A minibinder against a Kribbella peptidoglycan binding-like protein

A tyrosine on a surface loop, touched by two helices of the binder, is the most distinctive residue of this site. It belongs to the target, a peptidoglycan binding-like domain-containing protein from Kribbella, here paired with an 80-residue minibinder. All structures and binding outcomes below are computed, not measured.

Target: MFVRAGLAIAALTAPLGLLATAPAGAAEALSQCDGSRTVAVGGGWEVTTPGLWESTSVTCNLVYGDFPHRNPAEPFGDPAGAIKGLQQTLNYCYGAKIIVNGYYGATTRDAVTAVQRRTGLPADGIYGPQTRSAMNWRLHDPAKGIDSTNCYSPV

Starting binder: MSVEEQLDEIFRKVRERLAEKGLASEAVEAKLRIAYEVMSAAIRAGKVAEAYEMLYRLGFPPEVLSVLYEELEELEIKLQ

Folding the sequences together gives this model.
Amino acid sequence: MFVRAGLAIAALTAPLGLLATAPAGAAEALSQCDGSRTVAVGGGWEVTTPGLWESTSVTCNLVYGDFPHRNPAEPFGDPAGAIKGLQQTLNYCYGAKIIVNGYYGATTRDAVTAVQRRTGLPADGIYGPQTRSAMNWRLHDPAKGIDSTNCYSPV
Amino acid sequence: MSVEEQLDEIFRKVRERLAEKGLASEAVEAKLRIAYEVMSAAIRAGKVAEAYEMLYRLGFPPEVLSVLYEELEELEIKLQ
Repeated sequence: MFVRAGLAIAALTAPLGLLATAPAGAAEALSQCDGSRTVAVGGGWEVTTPGLWESTSVTCNLVYGDFPHRNPAEPFGDPAGAIKGLQQTLNYCYGAKIIVNGYYGATTRDAVTAVQRRTGLPADGIYGPQTRSAMNWRLHDPAKGIDSTNCYSPV
Repeated sequence: MSVEEQLDEIFRKVRERLAEKGLASEAVEAKLRIAYEVMSAAIRAGKVAEAYEMLYRLGFPPEVLSVLYEELEELEIKLQ
């Protein structure tokens, strides 16, 4: 009547022993941020940060050398726009005085590194989800067309 | 040194670095001449940031584009 298909999946023996070989301290590569994520934060205000194109995900990174699509075979989204948003925030909220050119070059890497040091993160110069959360961002009120004077944590 | 002289120096450095890397070619040189004019016009118009997207669309090999962007960013720092 009832038959438990039995999981008898013997493949569990050898490959699982290799779980201990995962590279210590290595992070998996993330997709390049190529869009933005906007979240309402109350009172008519919203926050916008780099994210994935046409997605709610912010699980992406920006690294030295980014501006063209990191993978030329995947030409979707707007990675330059994502980088410009980061550069504008570094300037306004952190006084970085870098060029808003959409190129993640040495000046952008160094500004991100400085933010990471201020917030106690690993100062690797790589923008990612931890750096996004540790940074403060300017808010925007789309109904009034104004930006906040202060900068705030993203949600 | 004038902005034009600084831009000339930047493109001279680009060409030197490309030659050292074995990346120089007639096709790359033709694109570099266009890139120079784009940057020169962008500097005169105060629209340097916008020029980066135009340079990307010229279709440089990625390793050539990296050299070009690195040297142009150093020029931008000096112009501030």

That tyrosine, target Tyr103, meets binder Tyr52 from helix 3 and binder Tyr69 and Glu73 from helix 4. Around it, the target offers nonpolar surface at Phe67, Pro68 and Ile99, hydrogen-bonding groups at Tyr64, Asn101, Ala106 and Thr107, and a positive charge at Lys84. Every mutation is in the binder, and each variant is made from the current lead, initially the starting design.

Variant 1. Mutating Tyr52 to Gln, Glu73 to Tyr and Glu76 to His makes the predicted hold much looser. In the lead, Tyr52 rests against target Asn101 and Tyr103, Glu73 hydrogen-bonds to target Thr107 and the backbone of Ala106 and Thr107, and Glu76 bonds to target Asn101. Tyrosine would be a poor stand-in for a carboxylate facing backbone amides, but the variant has no reliable pose and no mutation is isolated.

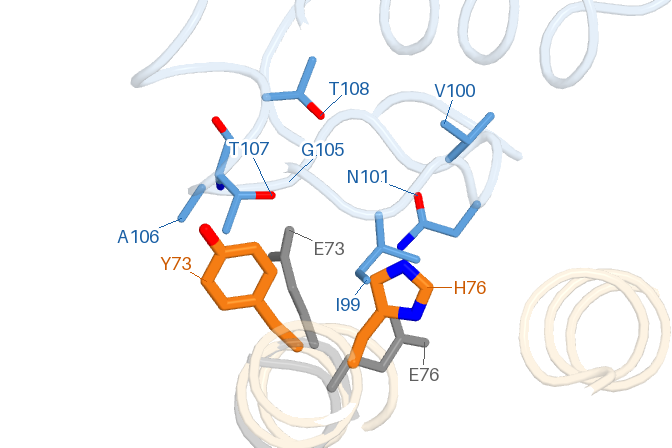
Glu73 to Tyr and Glu76 to His, laid onto the earlier pose near target Ile99, Asn101 and Thr107, with old side chains gray, new ones orange and target residues blue. Dashes in these pictures mark polar contacts in a single prediction; the text goes by what most predictions agree on, which may be fewer bonds.

Variant 2. Carrying Tyr56 to Phe and Glu70 to Asp, the design is predicted to bind more weakly than the current lead. Phenylalanine keeps the ring that lies against target Phe67 and Pro68, while aspartate shortens the side chain that bonds to target Tyr64. Conservative as both are, the binder's placement becomes uncertain.

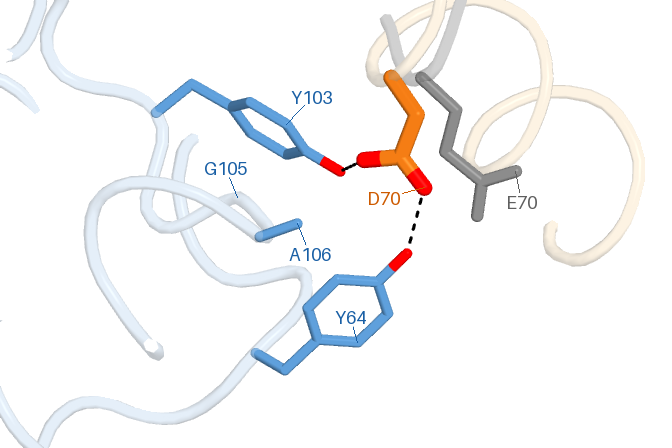
Glu70 to Asp, near target Tyr64 and Tyr103.

Variant 3. For predicted binding, Glu70 to Leu with Glu76 to His is strongly detrimental. The glutamates hydrogen-bond to target Tyr64 and Asn101, respectively. A leucine side chain cannot make such a bond and histidine has a different geometry, though no dependable pose shows which matters more.

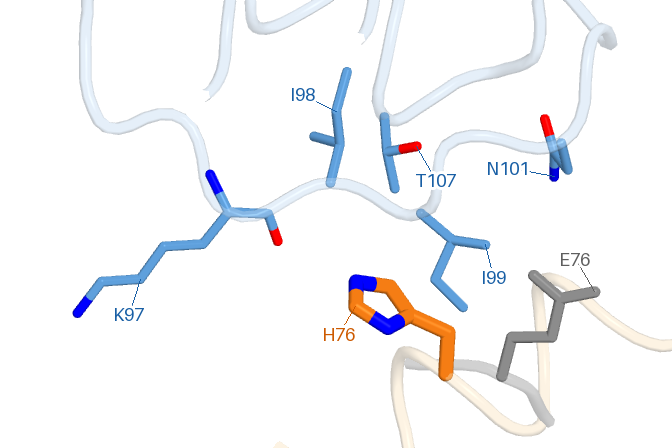
Glu76 to His, near target Ile99 and Asn101.

Variant 4. Computed binding strength with Glu70 to Phe is lower than for the current lead. A phenyl ring might in principle stack on target Tyr64, but no settled pose emerges. This single mutation suggests that the position is better served by a hydrogen bond.

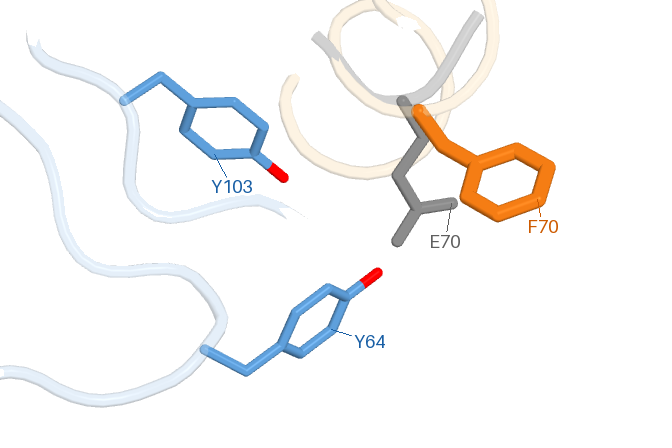
Glu70 to Phe, beside target Tyr64 and Tyr103.

Variant 5. Changing Glu70 to Gly and Gln80 to Leu loosens the modelled hold. Glycine gives up the bond to target Tyr64 and only grazes Tyr103. Leucine loses the glutamine's packing on target Ile99 and just brushes Lys97, so both positions trade a definite contact for a marginal one.

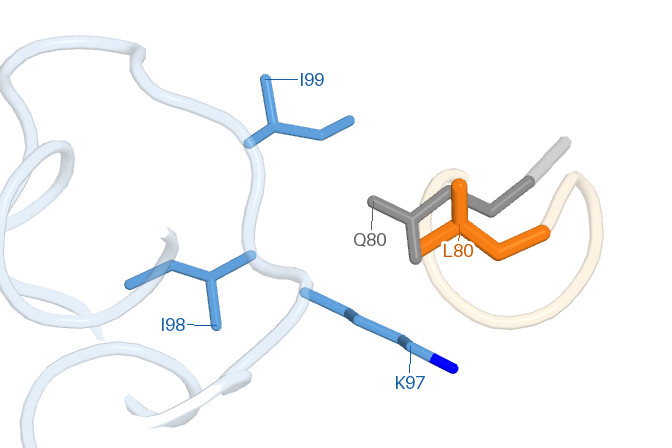
Gln80 to Leu, near target Lys97, Ile98 and Ile99.

Variant 6. With Ala49 to Trp, Tyr69 to Ala and Glu73 to Ser, the binder is expected to be much weaker. Tryptophan adds bulk where alanine meets target Asn101, Ala69 lacks the ring that lies on target Phe67 and Tyr103, and serine has less reach toward target Ala106 and Thr107. The pose is unresolved, and any of these could contribute.

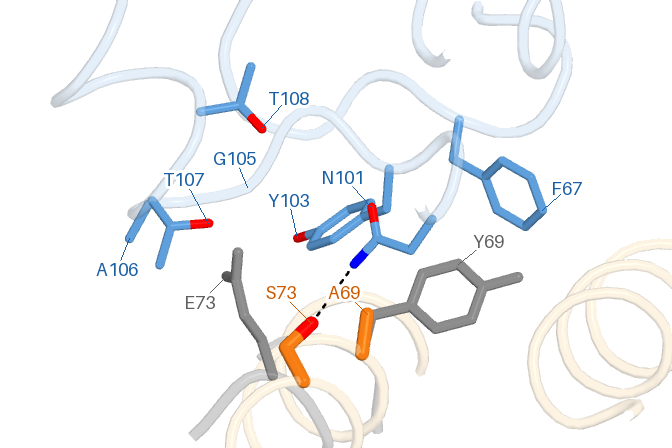
Glu73 to Ser and Tyr69 to Ala, near target Phe67, Tyr103 and Thr107.

Variant 7. Glu53 to Arg with Ile77 to Val is highly detrimental to predicted binding. Glu53 forms a salt bridge with target Lys84, although it also lies near target Asp78, and Ile77 touches target Thr107. Placing a positive charge opposite the lysine is a plausible cause, but there is no trustworthy pose to confirm it.

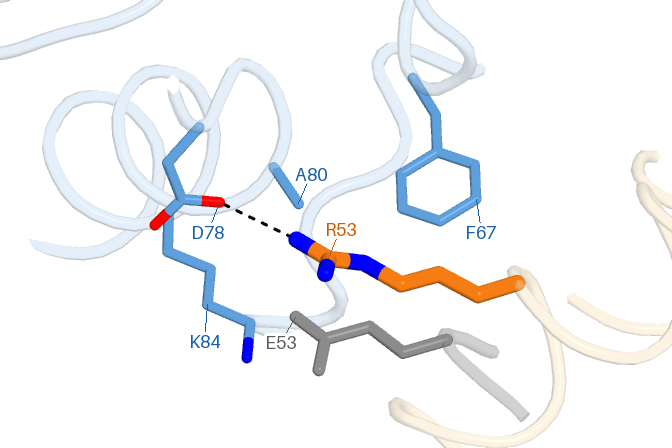
Glu53 to Arg, near target Phe67, Asp78 and Lys84.

Variant 8. Modelled binding strength with Ala49 to His, Glu53 to Tyr and Gln80 to Trp is far below the current lead's. The bridge to target Lys84 again loses its acid, and larger rings replace the residues touching target Asn101 and Ile99. Without a clear pose, lost charge and crowding cannot be told apart.

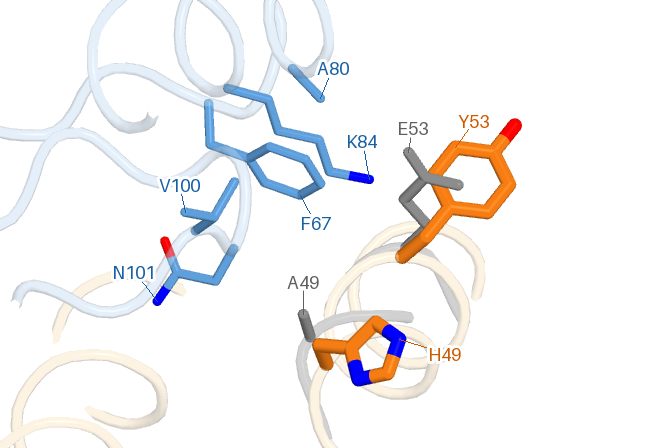
Glu53 to Tyr and Ala49 to His, near target Phe67, Lys84 and Asn101.

Variant 9. Mutating Ala49 to Ile, Glu73 to Val and Gln80 to Trp leaves the predicted hold much looser. Valine cannot reproduce the glutamate's bonds to target Ala106 and Thr107, and the other mutations add bulk by target Asn101 and Ile99. This more hydrophobic face finds no definite placement.

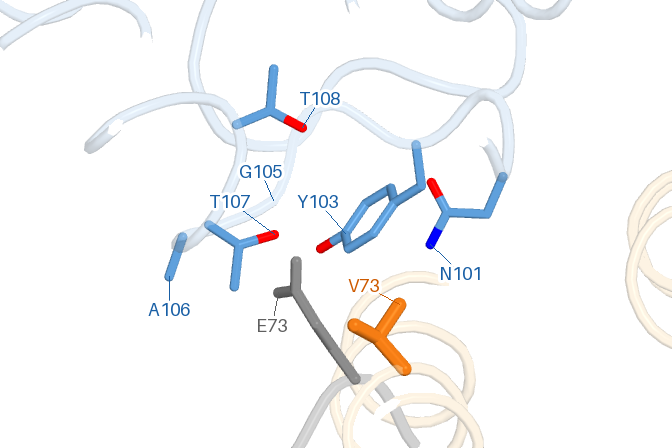
Glu73 to Val, near target Tyr103, Ala106 and Thr107.

Variant 10. Carrying Glu73 to Ser and Glu76 to Val, the design is predicted to be a far weaker binder. Short, neutral side chains replace the acids that bond to target Ala106, Thr107 and Asn101. The pose is uncertain, but loss of this polar network is a likely explanation.

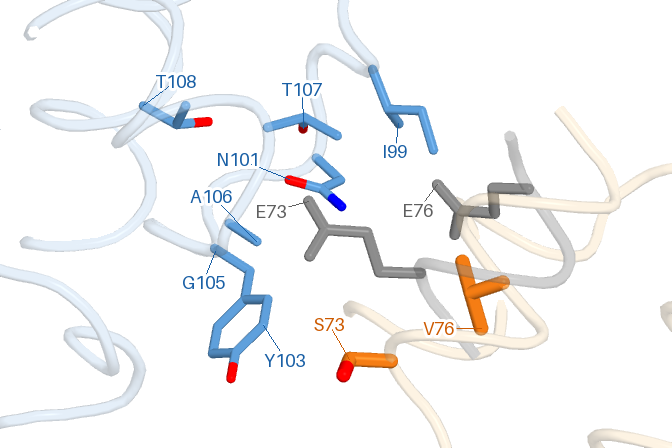
Glu73 to Ser and Glu76 to Val, near target Ile99, Asn101 and Thr107.

Variant 11. As far as computed binding goes, Ser25 to Thr, Tyr69 to Val and Glu73 to Asp are together about neutral, and the lead stays. Loop position 25 has no steady target contact either way. Val69 keeps target Tyr103 but loses Phe67, while Asp73 keeps the bond to the target's Ala106 backbone but loses Thr107. The binder shifts, its Ala49 leaving target Asn101 and its Tyr52 leaving Tyr103. New bonds from binder Tyr56 and Gln80 to the target backbone at Asn101 and Lys97 may compensate.

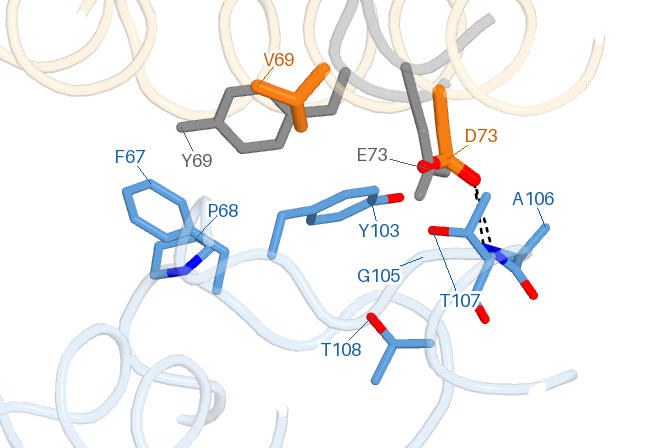
Glu73 to Asp and Tyr69 to Val, near target Phe67, Tyr103 and Ala106.

Variant 12. Predicted binding strength with Tyr56 to Trp, Glu73 to Tyr and Gln80 to Val is much lower. The mutations alter residues lying on target Phe67, Pro68 and Ile99 and remove the acid facing Ala106. Like the other variants without a carboxylate at position 73, this one cannot be placed reliably, although each carries additional mutations.

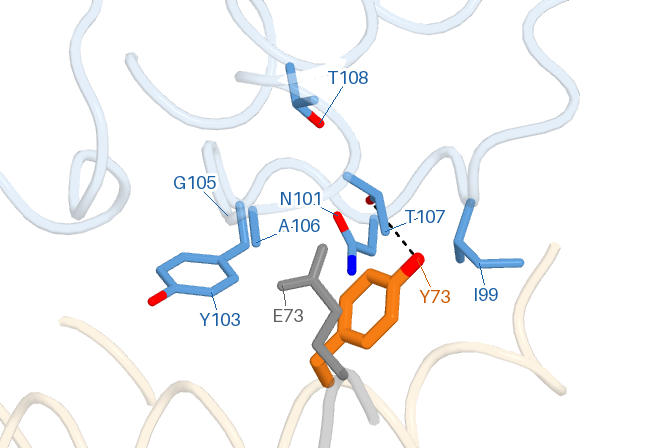
Glu73 to Tyr, near target Tyr103, Ala106 and Thr107.

Variant 13. Changing Val48 to Ala, Pro62 to Tyr and Ile77 to Val tightens the predicted hold, and the variant becomes the current lead. Where proline has no steady contact, Tyr62 in helix 4 bonds to the backbone of target His69 and lies against Pro72. Position 48 stays off the interface, and Val77 only skims target Ile99 and Thr107. Binder Glu73 loses its bond to the target's Thr107 backbone, and Glu76 its bond to Asn101. The wider footprint may outweigh these losses, though the tyrosine is not tested alone.

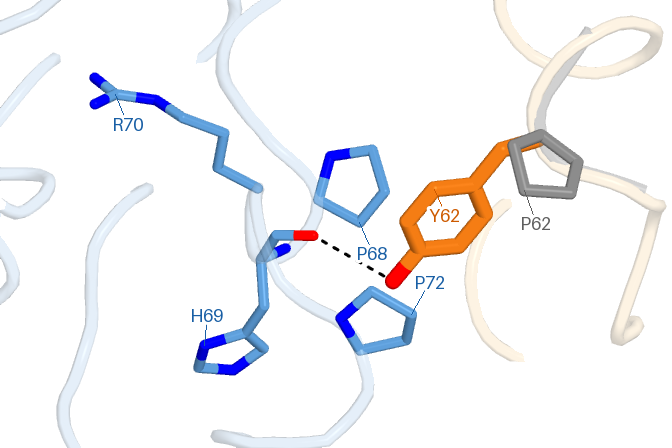
Pro62 to Tyr, near target Pro68, His69 and Pro72.

Variant 14. With Leu65 to Ala, Tyr69 to Phe and Glu76 to Tyr, the binder is expected to be weaker than the current lead. Ala65 gains contact with target Phe67, Phe69 keeps its aromatic partners, and Tyr76 reaches target Ile98 and bonds to the Ile99 backbone. However, the pose shifts and binder Tyr62 leaves target His69 and Pro72, which may cost more than the new contacts return.

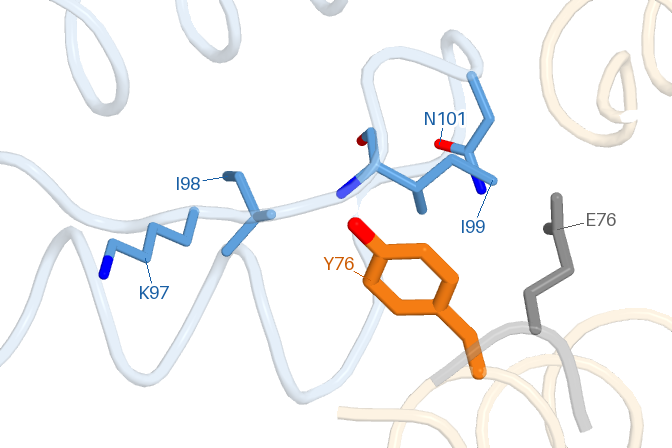
Glu76 to Tyr, near target Ile98, Ile99 and Asn101.

Variant 15. For predicted binding, Ile10 to Ser with Ile34 to Lys is strongly beneficial, and both are carried forward. These positions, in helices 1 and 2, make no steady target contact before or after. Binder Glu73 gains a hydrogen bond to target Asn101, perhaps through a small adjustment of the helices, but the contacts hardly explain so large a gain.

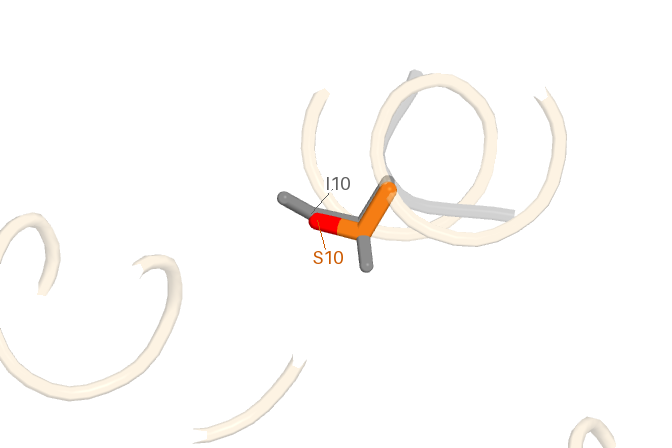
Ile10 to Ser, with no target residue near enough to draw.

Variant 16. Computed binding strength with Tyr52 to Val and Gln80 to Ile is far lower than for the current lead. Valine is probably too small to cover target Asn101 and Tyr103 as the ring does. The residue touching target Ile99 changes too, and no firm pose separates the effects.

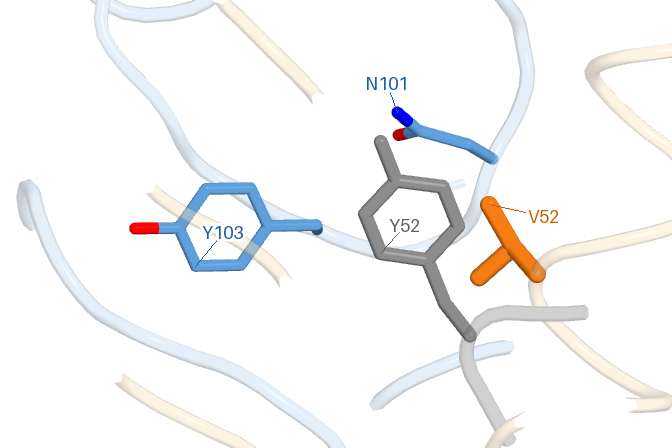
Tyr52 to Val, beside target Asn101 and Tyr103.

Variant 17. Mutating Glu70 to Lys makes the modelled hold much looser. Lysine still hydrogen-bonds to target Tyr64, and binder Glu73 and Glu76 even gain bonds, but binder Tyr52 and Glu53 lose their packing on target Tyr103 and Ala80, respectively. A bond to Tyr64 is apparently insufficient, and the charge or geometry of its partner may matter too.

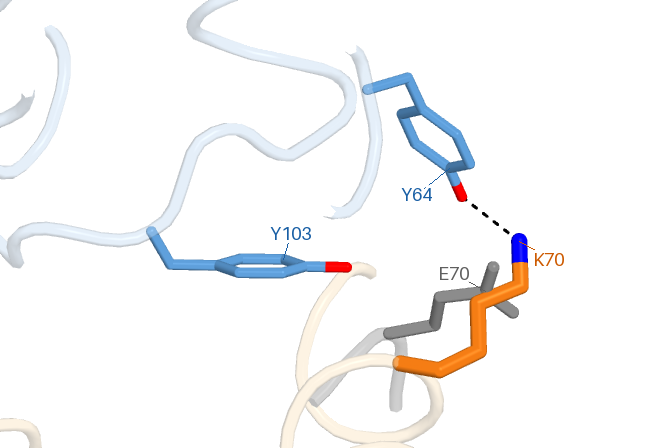
Glu70 to Lys, beside target Tyr64 and Tyr103.

Variant 18. Carrying Met54 to Glu, the design is predicted to bind more strongly, and it becomes the current lead. Neither side chain at this helix 3 position touches the target steadily. The gain belongs to this mutation alone, but the contacts do not explain it.

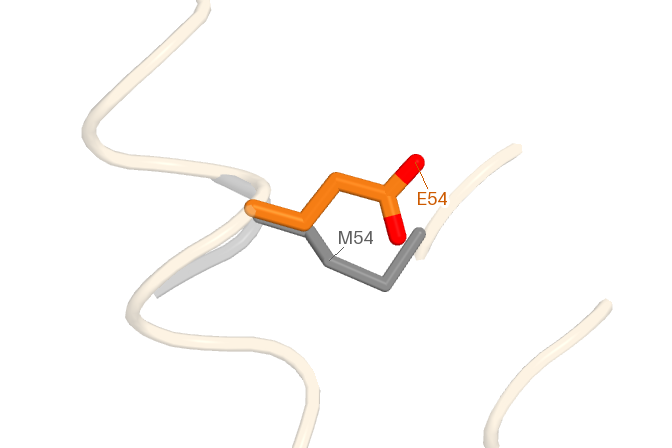
Met54 to Glu, with no target residue near enough to draw.

Variant 19. As far as predicted binding goes, Glu70 to Asp is strongly detrimental. The lead's glutamate both bonds to target Tyr64 and lies against it. Aspartate bonds to target Tyr64 and Tyr103 but loses that packing. Since the charge is unchanged, the extra methylene of glutamate seems to supply useful reach and contact.

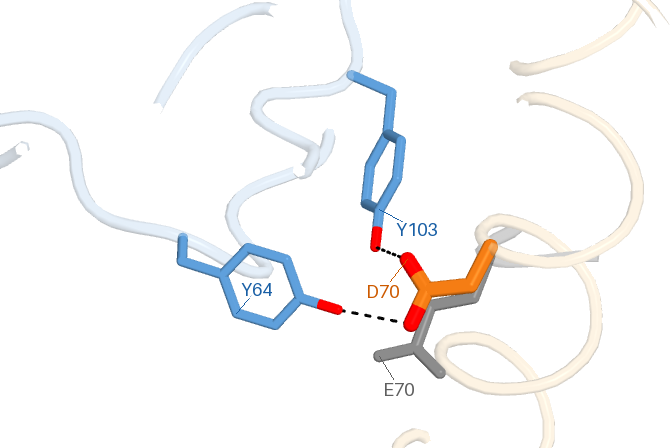
Glu70 to Asp, beside target Tyr64 and Tyr103.

The best design is variant 18, predicted to bind far better than the start and with a confidently modelled interface. It carries Ile10 to Ser, Ile34 to Lys, Val48 to Ala, Met54 to Glu, Pro62 to Tyr and Ile77 to Val.

Final binder: MSVEEQLDESFRKVRERLAEKGLASEAVEAKLRKAYEVMSAAIRAGKAAEAYEELYRLGFPYEVLSVLYEELEELEVKLQ

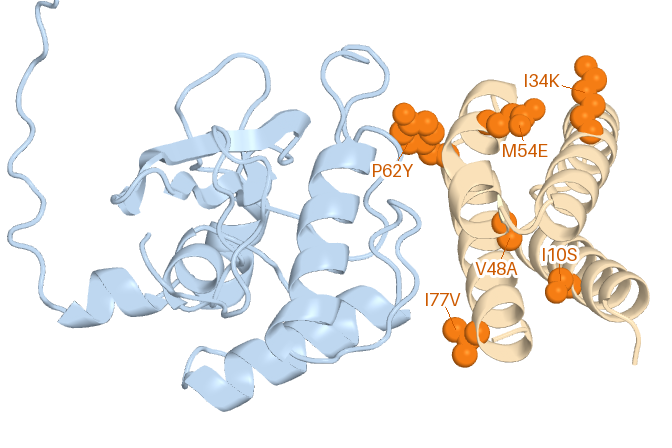
The final complex, with the target pale blue, the binder pale orange and side chains that differ from the start as orange spheres.

Against this target, the predictions favor well-placed acids among aromatic rings. The clearest preference is glutamate at binder position 70, against target Tyr64, where Phe, Lys and even Asp each fare worse alone. Combined mutations also point to a carboxylate at binder position 73, facing the target backbone at Ala106, and an acid at 53 opposite target Lys84.

The favored packing comes from binder tyrosines: Tyr52 on target Asn101 and Tyr103, Tyr56 on Phe67 and Pro68, Tyr69 on Phe67 and Tyr103, and Tyr62 extending to His69 and Pro72. Position 69 accepts valine in one combination. Away from the interface, the predictions favor binder Glu54 and the Ser10 and Lys34 pair, for unclear reasons.

They argue against removing or reversing the interface acids and, less certainly, against enlarging binder Ala49, shrinking Tyr52 or making Gln80 hydrophobic. Added hydrogen bonds are a poor guide to predicted affinity here when they come at the cost of existing packing.